# Substitutions in a nanobody against RNA pyrophosphohydrolase

The target was RNA pyrophosphohydrolase from Ruthia magnifica subsp. Calyptogena magnifica.

Target sequence: MIDSEGYRANVGIVITNDKQQVLLAKRLKQDSWQLPQGGIDFGESELDALFRELNEEIGLSFEHISILAKTPKWLRYDFPDYHIKHKQKPVCIGQKQVWFLLRLISNENNIKLNMHTQVEFDDWAWVDYWRPIEDVIDFKKPIYEDMLKALAPVLFNNQHKIPNQYLRPLKCSAIILDK

Starting nanobody, numbered sequentially rather than by an antibody scheme: EVQLVESGGGLVQPGGSLRLSCAASGFIDFSINFIHWVRRAPGKGEELVARIFPYNGKTYYADSVKGRFTISADISKNTAYLQMNSLRVEDTAVYYCARAGPRGSISGPLGFLDHWGQGTLVTVSS

Modelled complex:
Amino acid sequence: MIDSEGYRANVGIVITNDKQQVLLAKRLKQDSWQLPQGGIDFGESELDALFRELNEEIGLSFEHISILAKTPKWLRYDFPDYHIKHKQKPVCIGQKQVWFLLRLISNENNIKLNMHTQVEFDDWAWVDYWRPIEDVIDFKKPIYEDMLKALAPVLFNNQHKIPNQYLRPLKCSAIILDK
Amino acid sequence: EVQLVESGGGLVQPGGSLRLSCAASGFIDFSINFIHWVRRAPGKGEELVARIFPYNGKTYYADSVKGRFTISADISKNTAYLQMNSLRVEDTAVYYCARAGPRGSISGPLGFLDHWGQGTLVTVSS
């Protein structure tokens, strides 16, 4: 659904393991890596969309994960003009996202990229927590910086070190499930 | 601080029933936290008994308790419950309420649980 301001509602997924790495996935037949994400359908809650996208894209279900945190407000980014489909009605100018931090609590062998007919990804890897900012397409880098900074305190108490190029003011704070 | 406090344990005869409660406090949003019941019998390791995701009520049960135990949650009270029916001597254990946290240990199948209550003792004996 595209809202009155031109933004498509979307959930993003940061899946962590016991080494505080995150799951990064390769788009089908492309040299393009990103964090899993997907649109929120009409009438669907953020949590319902999370579980649906988790299953459709990564093959995981509620029994395989636990939720550690989420960003509390929409994080918006605009598409560059060349990505905007100006003839589409309504015109979509960008996305608004909420991001969930998950912990994988089952064996990683439960990750299945080919469980459904509409395969989104054809490879995946555990990467360093900050690595997705470097690998994602340029216009998504600011939102990745913002949400990974917001989620980092949940994983990295006094031990996290944010690379200097990412030291800008946070636009939101995560909802911390552990207080 | 996150706190989990179990209650409802006691002495019961085989075939009897008990209802355990897990009162949660310090949660920002109880409804999106998986709540687990784990038991530790004397001289034995930890066994996941049941878990629930309060937002949608989805549950998991160990095979050893299916059909006898029911986990539930009351979001308005930030409380999870374990209704234990048809109790057996082998159900004797300390029962803990726990949730996943970012500081979970890597050891064992339950190492992702880093916030535990103090436990409540259930003794099933004739």

All structures and binding effects here were computed, not measured, and would need confirming by experiment.

## Trial 1: K58N

K58, in the binder's CDR2, lay against target F62. With K58N, predicted binding went down, and the starting design remained the running best.

The variant could not be placed reliably on the target. Asparagine is shorter than lysine and uncharged, so lost reach or lost charge may have been responsible.

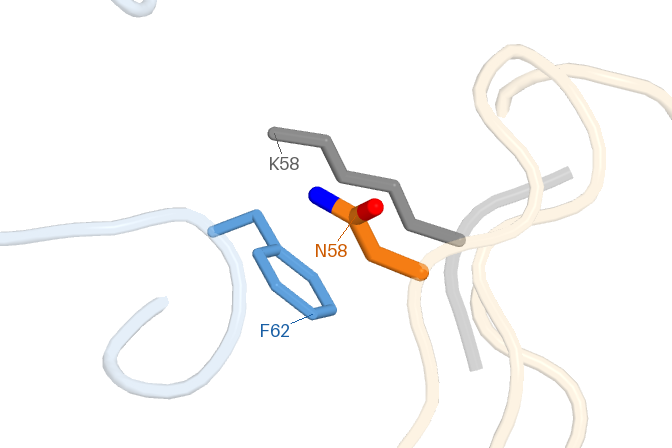
K58N beside target F62, with the old side chain in gray, the new one in orange and the target in blue. These views use one predicted model apiece and draw its polar contacts as dashes; the text goes by what most predictions agree on, which may be fewer bonds.

## Trial 2: Y55V

The binder's Y55, also in CDR2, rested on target L47 and was changed to valine. The computed outcome was a steep decline in binding, and tyrosine stayed.

Again, no dependable bound structure emerged. Valine is hydrophobic enough to suit a leucine, which suggested that the site needed something more from tyrosine, such as its broad ring or its hydroxyl.

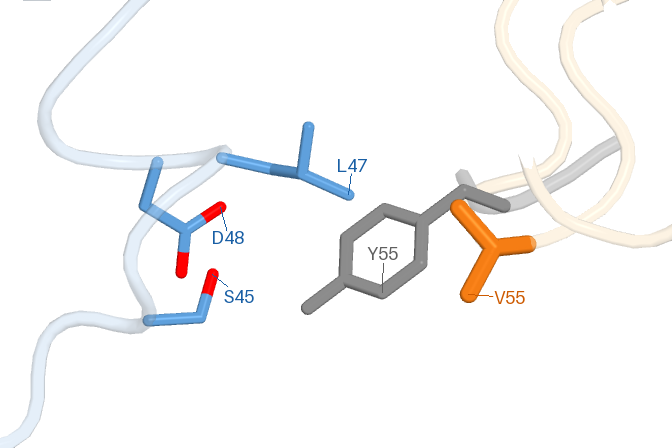
Y55V with target S45, L47 and D48.

## Trial 3: I28F

In CDR1, I28 contacted I175, I176 and K179 at the target's C-terminal end. Set against the running best, the I28F variant was a stronger predicted binder, and it was carried forward.

F28 lay against target I175 and L177, and its backbone hydrogen-bonded to that of L177. Binder N33 gained packing against target I67 and hydrogen bonds to S66 and the I67 backbone, while binder P102 lost touch with target L155. The larger ring may have helped by settling CDR1 into a shape that presented N33 better.

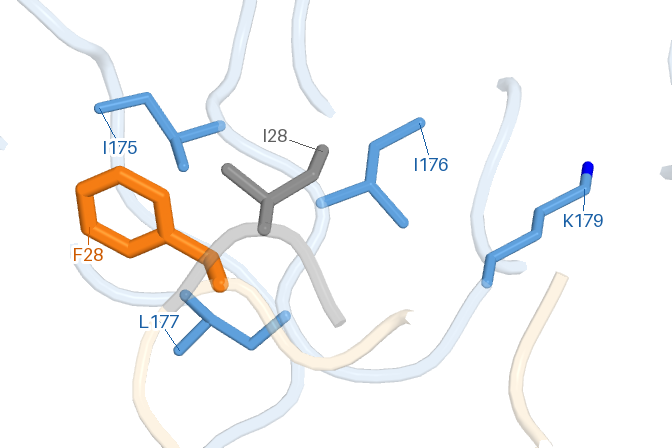
I28F with target I175, I176, L177 and K179.

## Trial 4: N33Y

Binder N33 now hydrogen-bonded to target S66 and the backbone of I67, and also packed against I67. For predicted binding, N33Y was detrimental, so asparagine was retained.

Tyrosine only grazed target S66, I67 and L177. A compact amide can both donate and accept hydrogen bonds alongside a strand, and the much longer tyrosine probably could not reproduce that geometry.

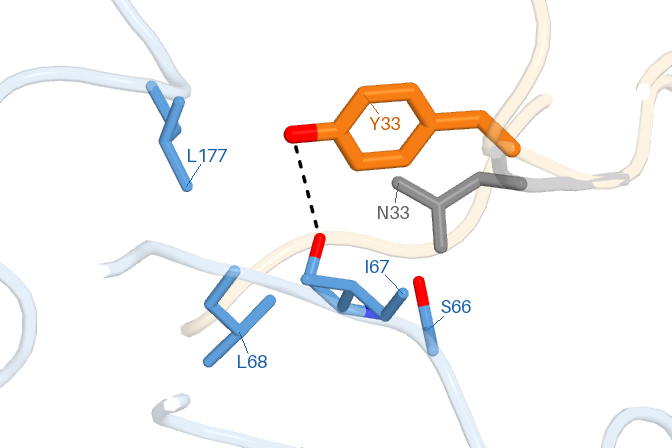
N33Y with target S66, I67, L68 and L177.

## Trial 5: I32A+S105T

I32 in CDR1 touched target L47, I67 and L177, whereas S105 in CDR3 only skimmed target D18 and R103. The I32A+S105T variant was predicted to bind more avidly than the running best and took its place.

A32 kept only the L47 contact, and T105 remained as loosely engaged as the serine had been. Binder F28 reached target I67, and the backbone of binder I106 gained a hydrogen bond to target D18, although binder Y60 no longer leaned on target E63. Alanine may have relieved crowding, or branched threonine may have steadied CDR3, but neither substitution was tested alone.

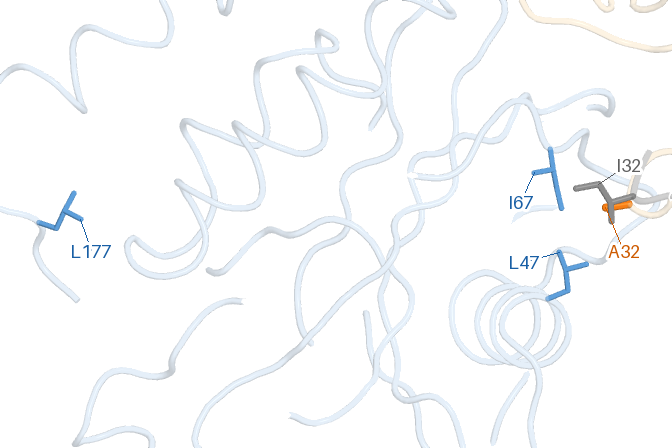
I32A with target L47, I67 and L177.

## Trial 6: F112Y

F112 in CDR3 sat against target I105. Given F112Y, binding was expected to improve, and this variant became the running best.

Y112 preserved the contact with target I105, and binder T105 now packed against target D18. Tyrosine keeps the aromatic ring and adds a hydroxyl, which might suit a partly exposed position. No hydrogen bond from that hydroxyl to the target appeared, so its own contacts did not explain the gain.

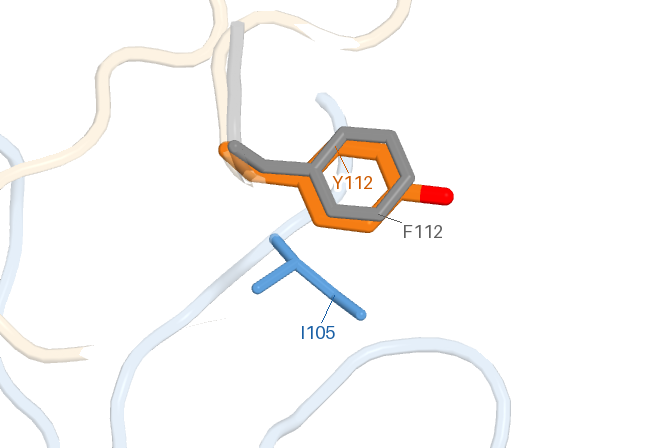
F112Y with target I105.

## Trial 7: N56V

N56 in CDR2 made only glancing contact with target F62. With N56V, modelled binding fell, and the substitution was dropped.

Valine did pack against F62, and binder Y60 gained a hydrogen bond to target E63, so the contacts did not account for the decline. One possibility is that the loop needed a backbone turn that asparagine adopts more readily than valine.

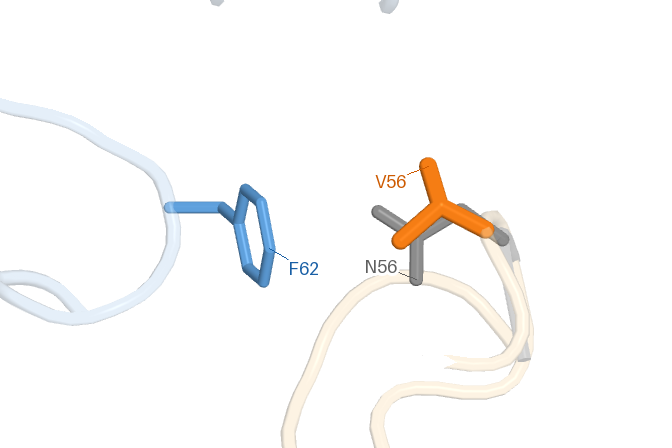
N56V with target F62.

## Trial 8: R103G

The binder's R103, in CDR3, hydrogen-bonded to target N157 and was replaced by glycine. The predicted outcome was essentially no change in binding, and the running best kept its arginine.

G103 had no persistent contact with the target, and binder T105 lost its packing against target D18. The bond to N157 apparently contributed little, as is common when a flexible side chain can interact with water instead.

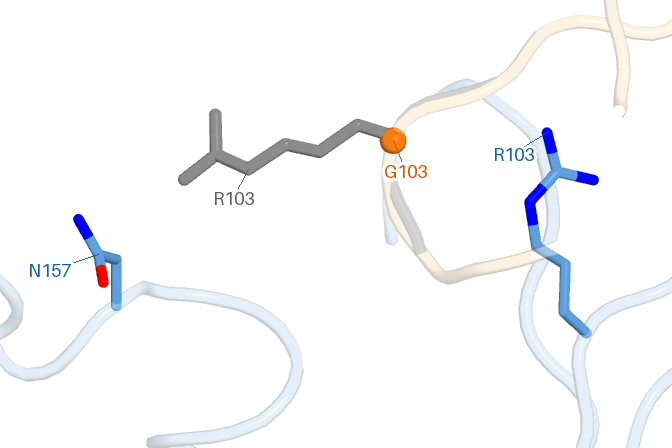
Binder substitution R103G with the target's R103 and N157.

## Trial 9: F28L

In the running best, binder F28 no longer held any consistent contact with the target. Compared with that design, the F28L variant was a much weaker predicted binder, and phenylalanine stayed.

L28 just brushed target L177. The backbone of binder G101 lost its hydrogen bond to target R103, while binder Y60 gained one to target E63. Direct contacts at position 28 could not explain so large a loss. Since phenylalanine outperformed both isoleucine and leucine, its ring may have supported the conformation of the binding loops.

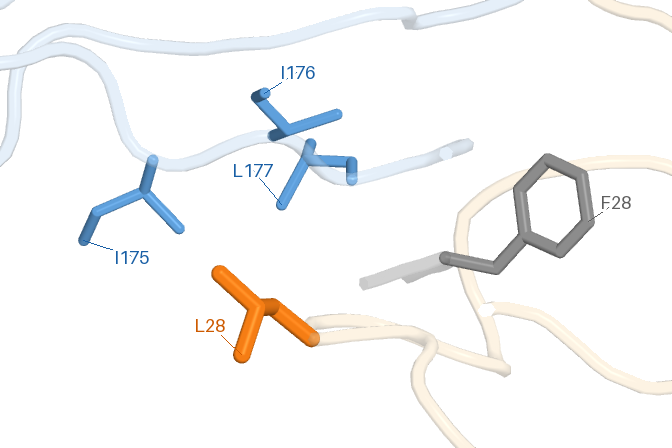
F28L with target I175, I176 and L177, the old binder superimposed on the new pose.

## Trial 10: R103N

Binder R103, the hydrogen-bond partner of target N157, was next changed to asparagine. As far as computed binding went, R103N was about neutral, and it was not adopted.

N103 found no lasting partner on the target. Binder G101 and P102 lost their backbone hydrogen bonds to target R103, and binder T105 came away from target D18. Together with R103G, this suggested that the arginine was dispensable, and that those backbone bonds could sometimes be lost at little cost.

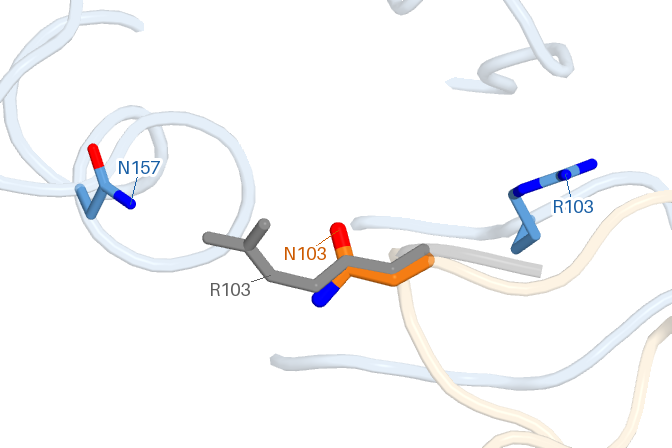
Binder substitution R103N with the target's R103 and N157.

## Trial 11: F34R

F34 in CDR1 pressed against F62 and E63, in a helical part of the target. Given F34R, the expectation was for greatly diminished binding, and the running best stood.

No trustworthy arrangement of the complex was found. Although arginine could in principle pair with E63, the substitution probably sacrificed aromatic packing against F62 and put a charge where it was hard to accommodate.

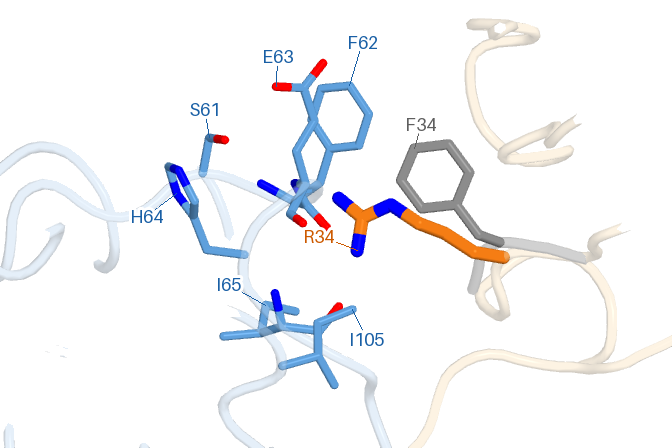
F34R overlaid on the earlier design's pose, with target S61, F62, E63, H64, I65 and I105.

## Trial 12: D29H+F53L

D29 in CDR1 lightly touched target L47, and F53 in CDR2 nestled against target F51 and F62. The D29H+F53L variant was predicted to bind far less avidly than the running best, so neither substitution was kept.

H29 contacted target L177, and L53 retained F62 but lost F51. Binder F28 regained target I175, but binder N33 stopped packing against target S66, and hydrogen bonds disappeared between binder Y55 and target S45 and between the binder G101 backbone and target R103. Disruption of the aromatic cluster around position 53 was a plausible cause, though its effect could not be separated from that of D29H.

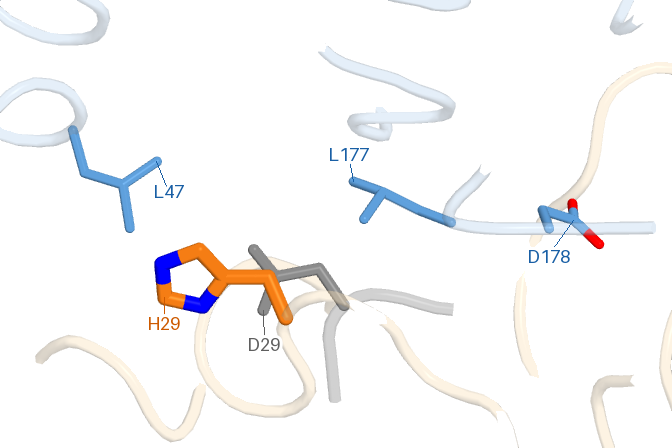
D29H with target L47, L177 and D178.

## Trial 13: P102Y

P102 in CDR3 lay against target L68 and hydrogen-bonded through its backbone to target R103. With P102Y, predicted binding went down, and proline remained.

Y102 kept the backbone bond but packed against target L155 instead of L68. Binder Y60 gained a hydrogen bond to target E63, and binder I106 met target S106. However, binder N33 lost its packing against target S66, and binder T105 and I106 lost their interactions with target D18. Proline restricts the backbone, so it may have held CDR3 in a shape that the larger, more flexible tyrosine disturbed.

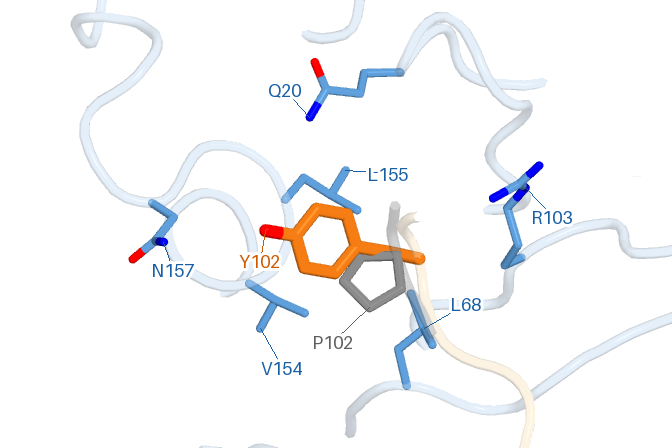
P102Y with target Q20, L68, R103, V154, L155 and N157.

## Trial 14: G101W+R103Q

The backbone of binder G101 hydrogen-bonded to target R103, while the binder's own R103 bonded to target N157. With the change to G101W+R103Q, the computed outcome was a large decline in binding, and the pair was discarded.

The variant had no well-defined position on the target. Because binder position 103 had tolerated glycine and asparagine, G101W was the likelier cause, perhaps through crowding or lost backbone freedom. No variant tested it alone, however.

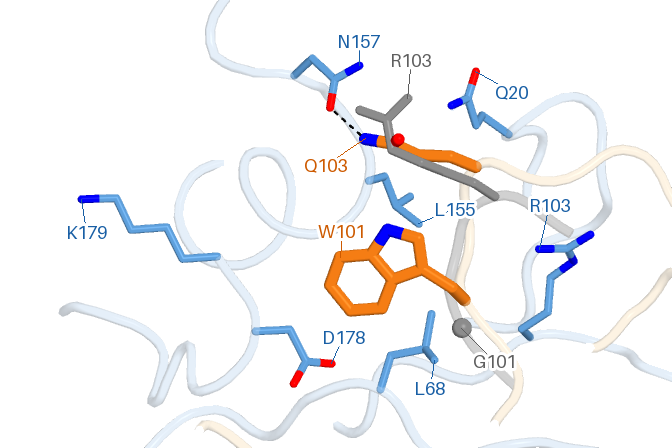
G101W+R103Q with target Q20, L68, R103, L155, N157, D178 and K179.

## Trial 15: K58L

Binder K58 still rested against target F62. Set against the running best, the K58L variant was a far weaker predicted binder, and lysine was retained.

Leucine also packed against F62, while the backbone of binder I106 lost its hydrogen bond to target D18. These changes hardly explained the size of the decline. Since both polar asparagine and hydrophobic leucine fared worse, lysine's length or its positive charge may have mattered, perhaps because of nearby target E63, although no salt bridge was seen.

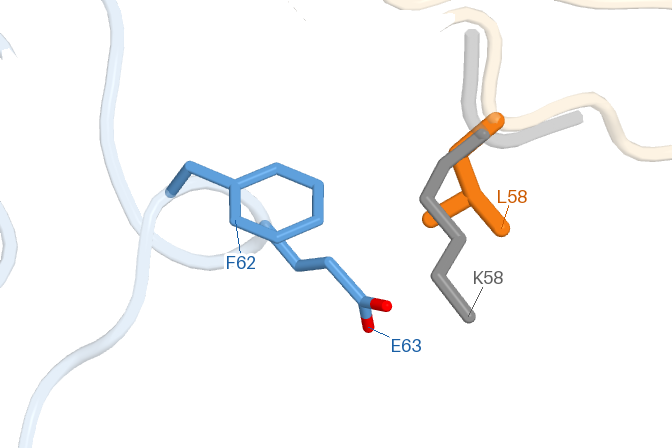
K58L with target F62 and E63.

## The final design: I28F+I32A+S105T+F112Y

The best design overall came from trial 6 and carried I28F+I32A+S105T+F112Y. It was predicted to bind far better than the starting nanobody, and its interface was modelled with confidence.

Final sequence: EVQLVESGGGLVQPGGSLRLSCAASGFFDFSANFIHWVRRAPGKGEELVARIFPYNGKTYYADSVKGRFTISADISKNTAYLQMNSLRVEDTAVYYCARAGPRGTISGPLGYLDHWGQGTLVTVSS

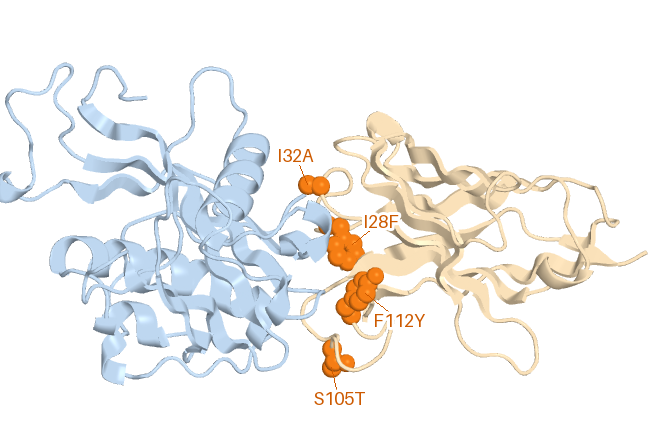
The whole final complex, with the target in pale blue, the binder in pale orange and the side chains that differ from the start as orange spheres.

## What this target wants from a binder

The predictions favored aromatic side chains against the target's helical patch of L47, F51 and F62. Binder F34 covered target F62 and E63, binder F53 bridged F51 and F62, and binder Y55 combined packing against L47 and F51 with hydrogen bonds to target S45 and D48. Beside these, the preferred binder residues were lysine at 58, asparagine at 56, and a compact amide at 33 to bond with the target strand at S66 and I67. Phenylalanine was favored at binder position 28, probably for loop shape, and a small alanine at 32 sufficed to touch target L47, though its benefit was seen only together with T105.

In CDR3, the favored design presented the backbone of G101, P102 and G104 to target R103, with the proline against target L68. Binder T105 and I106 engaged target D18, while I106 and Y112 lay against target I105, with tyrosine preferred over phenylalanine. Binder position 103 was tolerant of smaller, uncharged residues.

The predictions argued against replacing the binder's rings at 28, 34 and 55 with aliphatic or charged side chains, putting bulky residues at 33 or 102, or removing the lysine at 58. Shrinking F53 and enlarging G101 also looked risky, on the evidence of paired substitutions only. Added contacts were an unreliable guide, since several variants gained them and were still predicted to bind less well.